A binder for ribosomal protein S18-alanine N-acetyltransferase from Sellimonas faces a mixed surface, where acidic side chains that are costly to strip of water lie beside aliphatic and aromatic ones. All structures and binding changes here are computed, and none has been checked by experiment.

The target sequence is: MIVRRAREEDAAYIAELEKEIFSDAWSEEGILESMTKGNAWIYVAHAEENSRLLAYVIFYPVLDEGEIARIACAEKARRQGVSSRILQVLEKESAEKGIWLWHLDVRESNEGARAFYIRHGFVQDGIRKAYYDHPREDAVLMTRKLETLSAVHGKNQQI

The starting minibinder, 77 residues long, is: SEKEKLEKLKEELERKAKEIMEEFESKGGKDKEKYRKKVKSLYREYREKMMSQLSSSSREKMYEVLNDVFNKAEKLL

Predicted structure:
């Protein structure tokens, strides 16, 4: 499995997966703009070289924090650890860039996604009433604290 | 509309971010950590405001606005 920074040609494939997965799909143009004019970190996963896109993440770094705005996996690729691998790659870059806190929001009813995030060190940090539409639903706000390179260096002293 | 709400929030946020950065510069760029905290508090305030006034349909644009404003502020710190 290959996880890498998205290239401009990936925007079309990300947009296709968006339409398959989400009713409020992000446009190819918006994804491309985020990559070129924005400061978004976008990673994609392939099973092997020159294979189809399995998963992606759209992450917005803001100062020493970041927003996981989107993380998605193709239905056929689910339960293969693809999303976990993307989070590992994103965590490494975040630590190198001094990002210590991740934020996301998720539908309250999405028990599978919430369990996945908890397993990856996220905790519930709040609720946004009636944030989602079709159907109308609350959002669970979740955060994860990360170890930065400075924090990892300091932690070598406590064991 | 949500587009109009987002534009008003963006303009308000840009003004407040500019005020913080002008104060930082007027003090000769000293106390970076104080101003990083002010910028971070502003980020959290406007993320909350946008999430409370907008729906998930504006989510892509919301993150684009937040990212644009605060990356510009970060470059000046």
């Amino acid at each position: 499995m290959i996880v890498r920074r998205a290239r401009e040609e990936d925007a079309a494939y990300i947009a296709e997966l968006e339409k398959e997965i989400f009713s409020d799909a992000w446009s190819e143009e918006g994804i491309l703009e985020s990559m070129t004019k924005g400061n978004a970190w976008i990673y994609v996963a392939h099973a092997e070289e020159n294979s189809r896109l399995l998963a992606y993440v759209i992450f917005y770094p803001v100062l020493d924090e970041g927003e996981i705005a989107r993380i998605a996996c193709a239905e056929k690729a689910r339960r293969q650890g693809v999303s976990s691998r993307i989070l590992q790659v994103l965590e490494k870059e975040s630590a190198e860039k001094g990002i210590w806190l991740w934020h996301l929001d998720v539908r309250e009813s999405n028990e599978g996604a919430r369990a996945f995030y908890i397993r990856h060190g996220f905790v519930q940090d709040g609720i946004r009433k009636a944030y989602y539409d079709h159907p109308r639903e609350d959002a669970v706000l979740m955060t994860r604290k990360l170890e930065t390179l400075s924090a990892v260096h300091g932690k070598n002293q406590q064991i | 509309s949500e587009k109009e709400k987002l534009e008003k929030l963006k303009e308000e946020l840009e003004r407040k971010a500019k005020e913080i950065m002008e104060e930082f510069e007027s003090k000769g760029g000293k106390d970076k950590e104080k101003y990083r905290k002010k910028v971070k508090s502003l980020y959290r305030e406007y993320r909350e405001k946008m999430m409370s006034q907008l729906s998930s349909s504006s989510r892509e644009k919301m993150y684009e606005v937040l990212n644009d404003v605060f990356n510009k502020a970060e470059k000046l710190l």

Each round mutates the template, the best design so far. Residues belong to the binder unless marked as the target's.

What do Glu48Lys and Tyr63Lys do to predicted affinity? Glu48 in helix 2 forms a salt bridge with target Arg128, while Tyr63 in helix 3 rests on target Tyr60, Glu67 and Ala69 and hydrogen-bonds to target Asp105. Predicted affinity holds steady, and the template stays. Lys48 loses its partner, but Lys63 pairs with target Asp105, perhaps compensating.

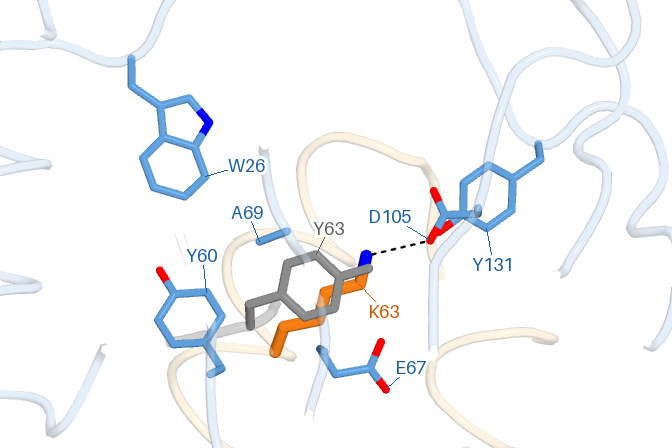
Tyr63Lys is shown near target Tyr60, Glu67 and Asp105, with the old side chain gray, the new one orange and target residues blue. These views use one predicted model apiece and draw its polar contacts as dashes; the text goes by what most predictions agree on, which may be fewer bonds.

Could Arg36Phe and Asn67Thr weaken the modelled interaction? Arg36 in helix 2 has no steady partner; Asn67 in helix 3 touches target Tyr60 and hydrogen-bonds to the backbone of target Asn39 and Pro61. That is unlikely: predicted binding is far stronger, and this variant becomes the template. Phe36 covers target Leu63 and Asp64, Thr67 hydrogen-bonds to target Asn39, and Glu64 and Asp68 pair with target Lys37. Either mutation could be responsible.

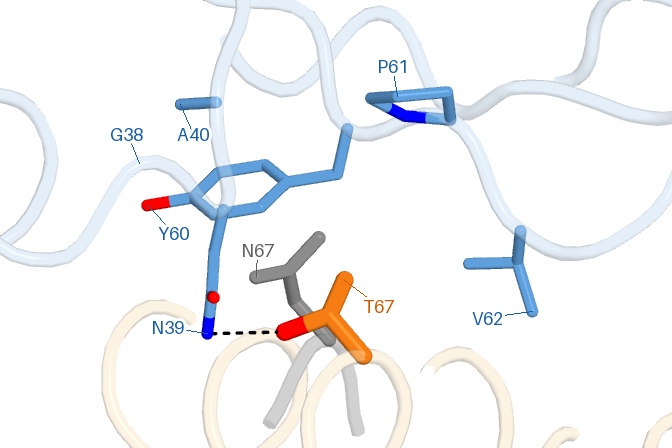
Asn67Thr is shown with target Asn39, Tyr60 and Pro61.

How does computed binding shift, if at all, with Phe36Arg and Val39Ile, which replace two helix 2 residues lying against target Leu63? It is predicted to shift downward. Ile39 keeps that contact, but Arg36 does not, and Thr67 parts from target Asn39. Reduced nonpolar cover is a plausible cause, though isoleucine may contribute.

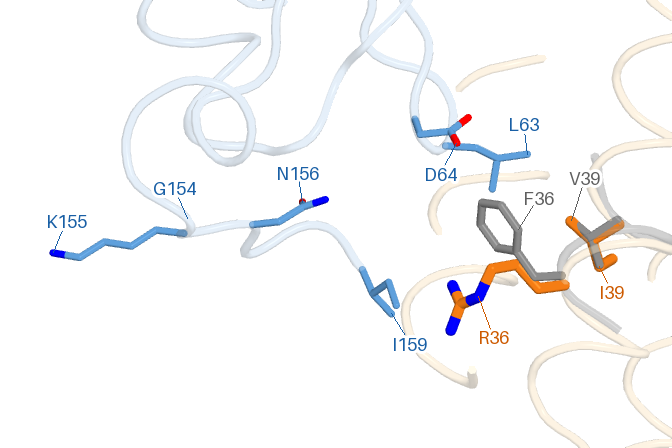
Phe36Arg and Val39Ile are shown with target Leu63 and Asp64.

Do Met51Glu and Met62Phe compromise recognition in the model? Met51 in helix 2 lies against target Asp105 and Tyr131, and Met62 in helix 3 grazes that tyrosine. Yes, predicted recognition suffers badly. Glu51 puts negative charge beside target Asp105, which loses its salt bridge to the binder's Arg59, and Phe62 finds no lasting contact. Repulsion probably contributes.

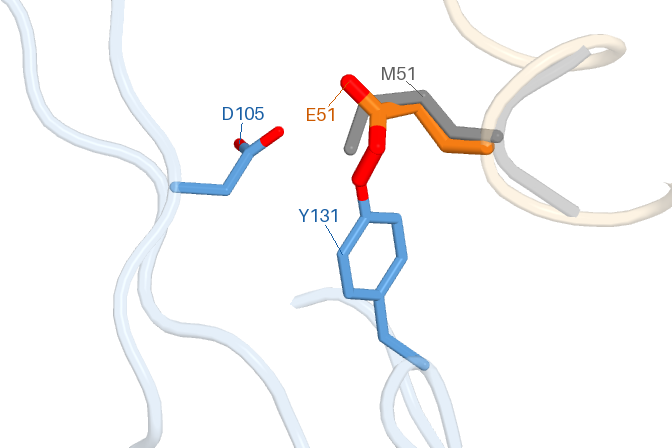
Met51Glu is shown with target Asp105 and Tyr131, the old binder overlaid on the new pose.

Does the variant with Ser55Asp and Ser57Glu retain less predicted affinity than the template? Ser55, in a loop, brushes target Tyr131 and Asp133; Ser57 in helix 3 has no stable partner. No, it is expected to retain about the same, and is not kept. Neither acid engages the target, which may explain the tolerance.

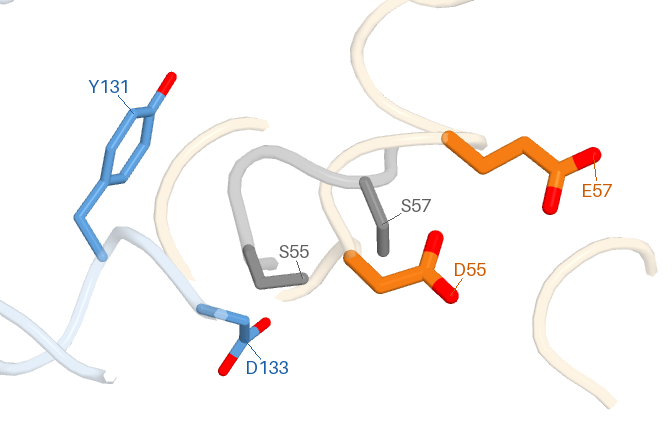
Ser55Asp and Ser57Glu are shown with target Tyr131 and Asp133.

Is the variant with Glu48Arg and Glu64Asp expected to bind less well? Glu48 pairs with target Arg128, and Glu64 in helix 3 with target Lys37. No, predicted binding is about as good, so the template stands. Asp64 keeps its bridge, while Arg48 faces a like charge, suggesting that the pairing at 48 matters little.

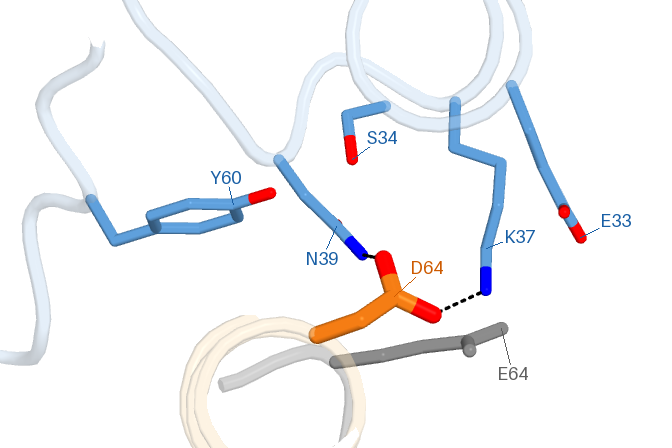
Glu64Asp is shown with target Glu33, Lys37 and Asn39.

What do Lys40Glu and Arg47Thr do to computed affinity? In helix 2, Lys40 bridges target Asp64 and Glu65, while Arg47 pairs with target Glu67 and touches target His103. Predicted affinity falls sharply. The variant cannot be placed reliably, so its contacts are unknown. Removing two positive charges and adding an acid probably mismatches this acidic stretch.

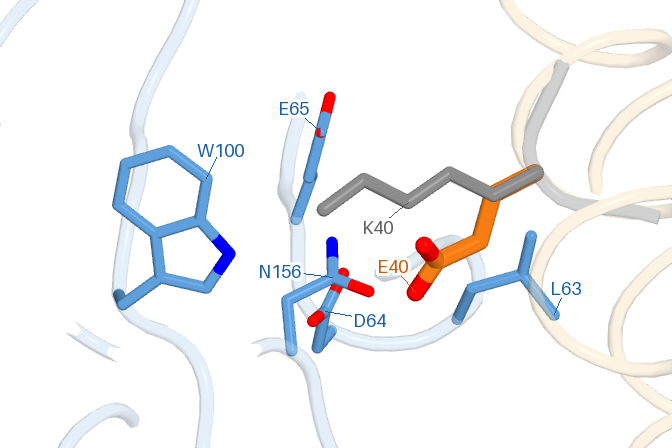
Lys40Glu is shown near target Asp64 and Glu65, the variant overlaid on the template's pose.

Could Glu48Lys and Tyr63Gly weaken the modelled interaction? Glu48 bridges to target Arg128, and Tyr63 covers target Tyr60, Glu67 and Ala69. Yes, it is predicted to weaken greatly, and no trustworthy bound arrangement emerges. Since earlier variants tolerate positive charge at 48, glycine is the likelier cause: it offers no side chain for packing and tends to destabilize helices.

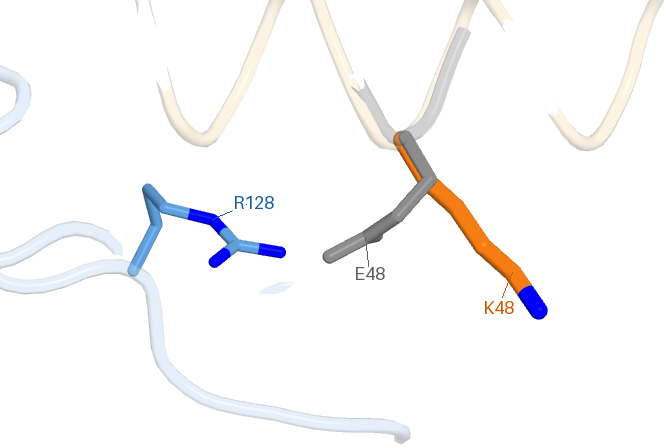
Glu48Lys is shown near target Arg128, the variant overlaid on the template's pose.

How does predicted binding shift with Lys40Tyr and Ser56Tyr? Lys40 pairs with target Asp64 and Glu65; Ser56 in helix 3 nestles against target Tyr131 and Tyr132, sharing a backbone hydrogen bond with the former. The predicted shift is downward. Tyr56 adds hydrogen bonds to target Trp26 and Arg70, and Tyr40 makes one to target Glu65. Losing the lysine's salt bridges, along with Phe36's packing, may outweigh them.

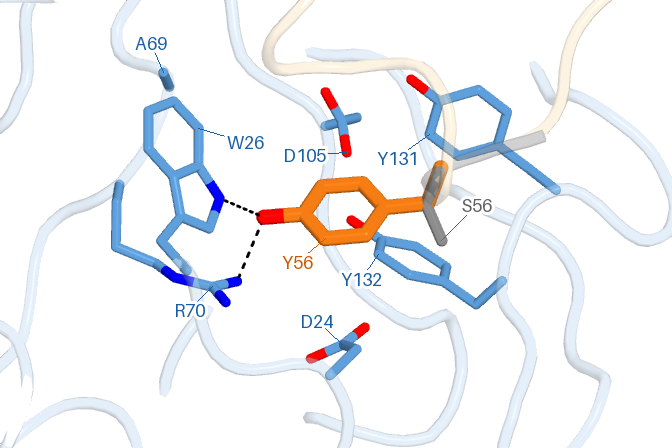
Ser56Tyr is shown with target Trp26, Arg70 and Tyr131.

Do Lys40Val and Glu60Asp compromise modelled recognition? Lys40 bridges target Asp64 and Glu65, and Glu60 in helix 3 leans on target Trp26. Yes, the predicted loss is large. Asp60 still reaches the tryptophan, but Val40 touches only target Leu63, and the bridges to target Lys37 disappear. The missing charge at 40 is again a suspect, though it is not isolated.

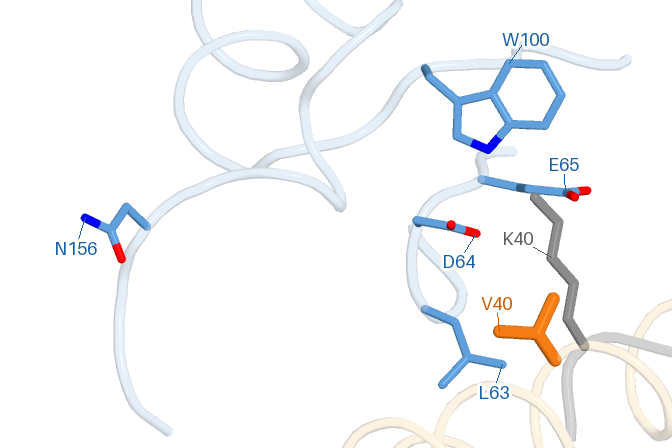
Lys40Val is shown with target Leu63, Asp64 and Glu65.

Does the variant with Lys37Gln and Glu74Asp retain less computed affinity? The binder's Lys37, in helix 2, has no steady contact, and Glu74 in helix 3 touches target Leu63. No, predicted affinity is similar, and the template remains. Gln37 stays unengaged and Asp74 still meets the leucine, so apparently little is disturbed.

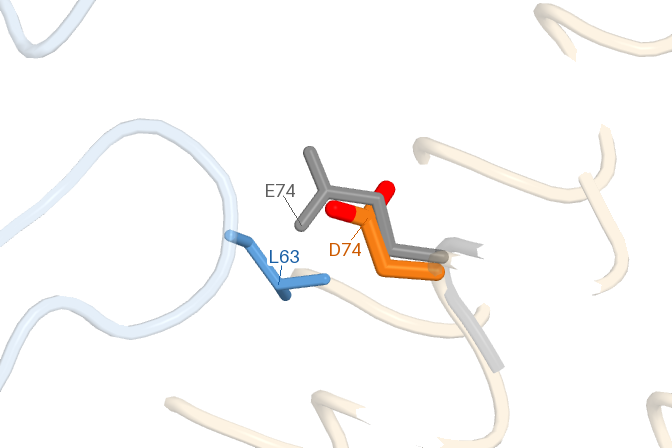
Glu74Asp is shown with target Leu63.

Is the variant with Val39Leu and Ser56Glu predicted to bind less well? Val39 contacts target Leu63, and Ser56 contacts target Tyr131 and Tyr132. No, it is expected to bind about as well, and is not adopted. Leu39 only skims its partner and Glu56 approaches acidic target Asp24, but the backbone bond to target Tyr131 survives, perhaps mattering more than the side chain.

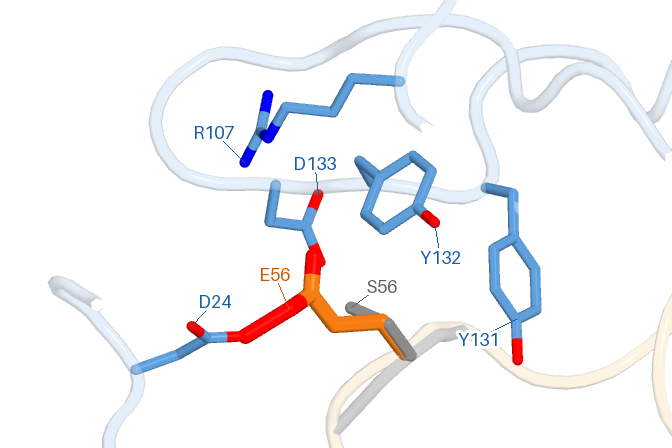
Ser56Glu is shown with target Asp24, Tyr131 and Tyr132.

Could Phe36Val and Ser56Tyr weaken the computed interaction? Phe36 lies over target Leu63 and Asp64, and Ser56 against target Tyr131 and Tyr132. Probably not: it is predicted to stay similar, leaving the template unchanged. Val36 loses contact while Tyr56 hydrogen-bonds to target Trp26 and Arg70. The effects may cancel, or both may be small.

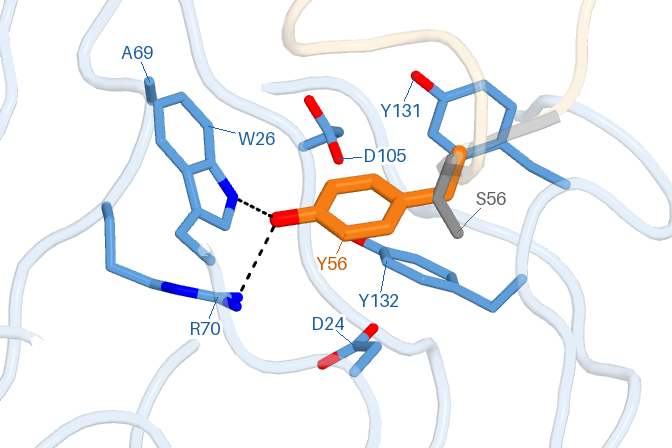
Ser56Tyr is shown with target Asp24, Trp26 and Arg70.

How does modelled binding shift with Arg44Asn and Tyr63Leu? Arg44 in helix 2 pairs with target Glu65, and Tyr63 sits on target Tyr60, Glu67 and Ala69. It is predicted to shift upward, and both mutations enter the template. Asn44 hardly reaches its partner, the binder's Leu63 preserves the tyrosine's contacts, and Arg59 gains a bridge to target Glu67. Compact, helix-favoring leucine may fit against these strands more easily.

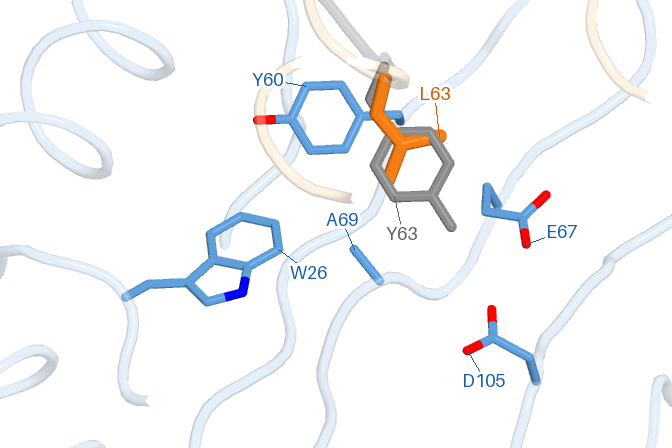
Tyr63Leu is shown with target Tyr60, Glu67 and Ala69.

Do Asn44Arg and Ser56Ala compromise predicted recognition? Asn44 grazes target Glu65, and Ser56 meets target Tyr131 and Tyr132. No, it is essentially unaffected in the model, and neither is kept. Ala56 retains the serine's contacts. Arg44 restores its salt bridge without evident benefit, suggesting that leucine accounts for the preceding gain.

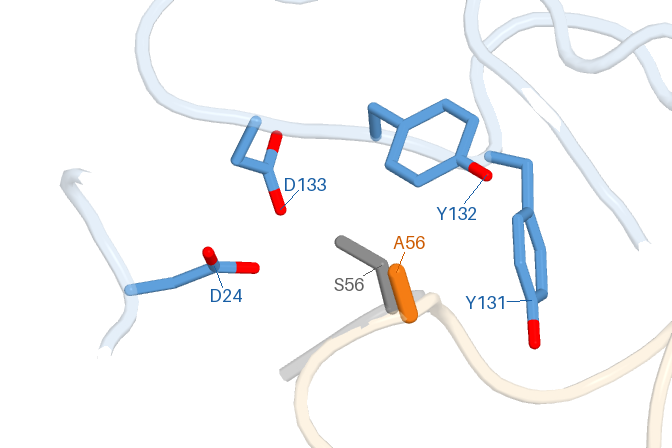
Ser56Ala is shown with target Tyr131 and Tyr132.

Does the variant with Ser56Ala and Asn71Lys retain less modelled affinity? Ser56 adjoins the same target tyrosines, while Asn71 in helix 3 lightly touches target Asn39 and Pro61. No, predicted affinity is about equal, and the template holds. Ala56 keeps the backbone bond, and Lys71 hydrogen-bonds to target Asn39 and the backbone of target Lys37, possibly just replacing bonds to water.

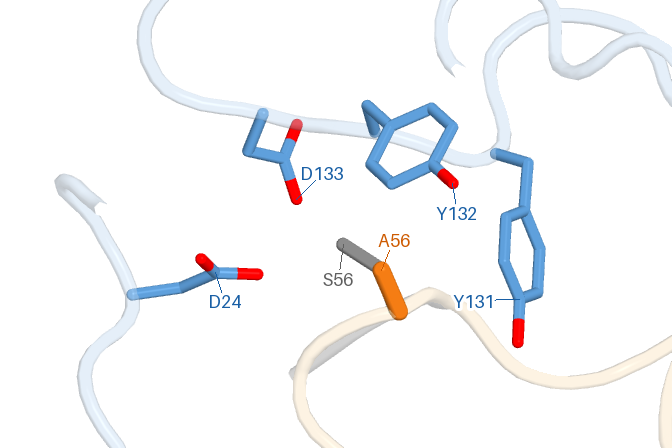
Ser56Ala is shown with target Asp24, Tyr131 and Tyr132.

Is the variant with Lys40Tyr and Ser56Lys expected to bind less well? Lys40 bridges target Asp64 and Glu65, and Ser56 rests on target Tyr131 and Tyr132. Yes, predicted binding is weaker. Tyr40 hydrogen-bonds to both acids, and Lys56 pairs with target Asp105 but sits near positive target Arg70. Neutral hydrogen bonds seem a poor substitute for charge at 40, although Lys56 may share the blame.

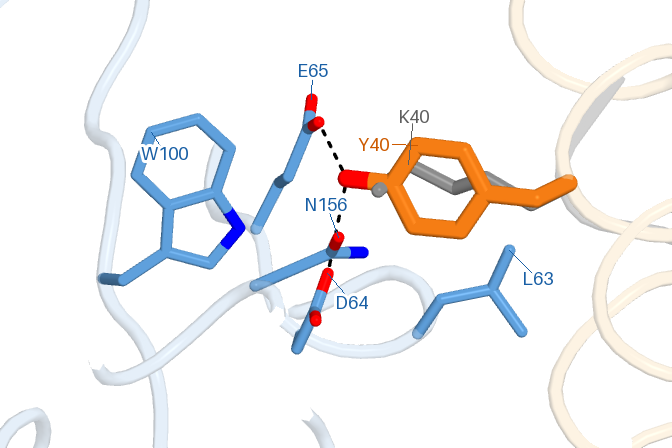
Lys40Tyr is shown with target Leu63, Asp64 and Glu65.

The best design carries Arg36Phe, Arg44Asn, Tyr63Leu and Asn67Thr, and is predicted to bind far better than the start. Its sequence is: SEKEKLEKLKEELERKAKEIMEEFESKGGKDKEKYFKKVKSLYNEYREKMMSQLSSSSREKMLEVLTDVFNKAEKLL

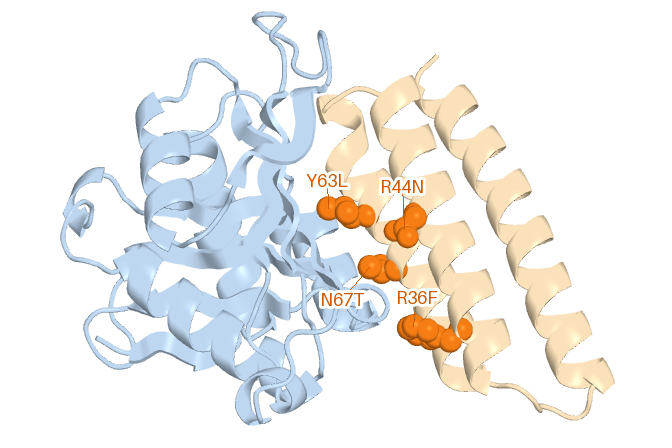
The whole complex is shown with the target pale blue, the binder pale orange and side chains that differ from the start as orange spheres.

The predictions favor a binder whose helices 2 and 3 bring positive charge to the target's acids and cover the nonpolar surface beside them. That means Lys40 facing target Asp64 and Glu65, since every variant replacing it fares worse, and probably Arg47 and Arg59 near target Glu67 and Asp105. They also favor leucine at 63 against the target's strands, and Phe36 on target Leu63 together with Thr67 beside target Asn39. Position 56 bonds through its backbone and accepts varied side chains, while the salt bridges from 44 and 48 appear dispensable. Because mutations come in pairs, these assignments remain inferences, but the predictions argue against acids at 40 or 51 and glycine at 63.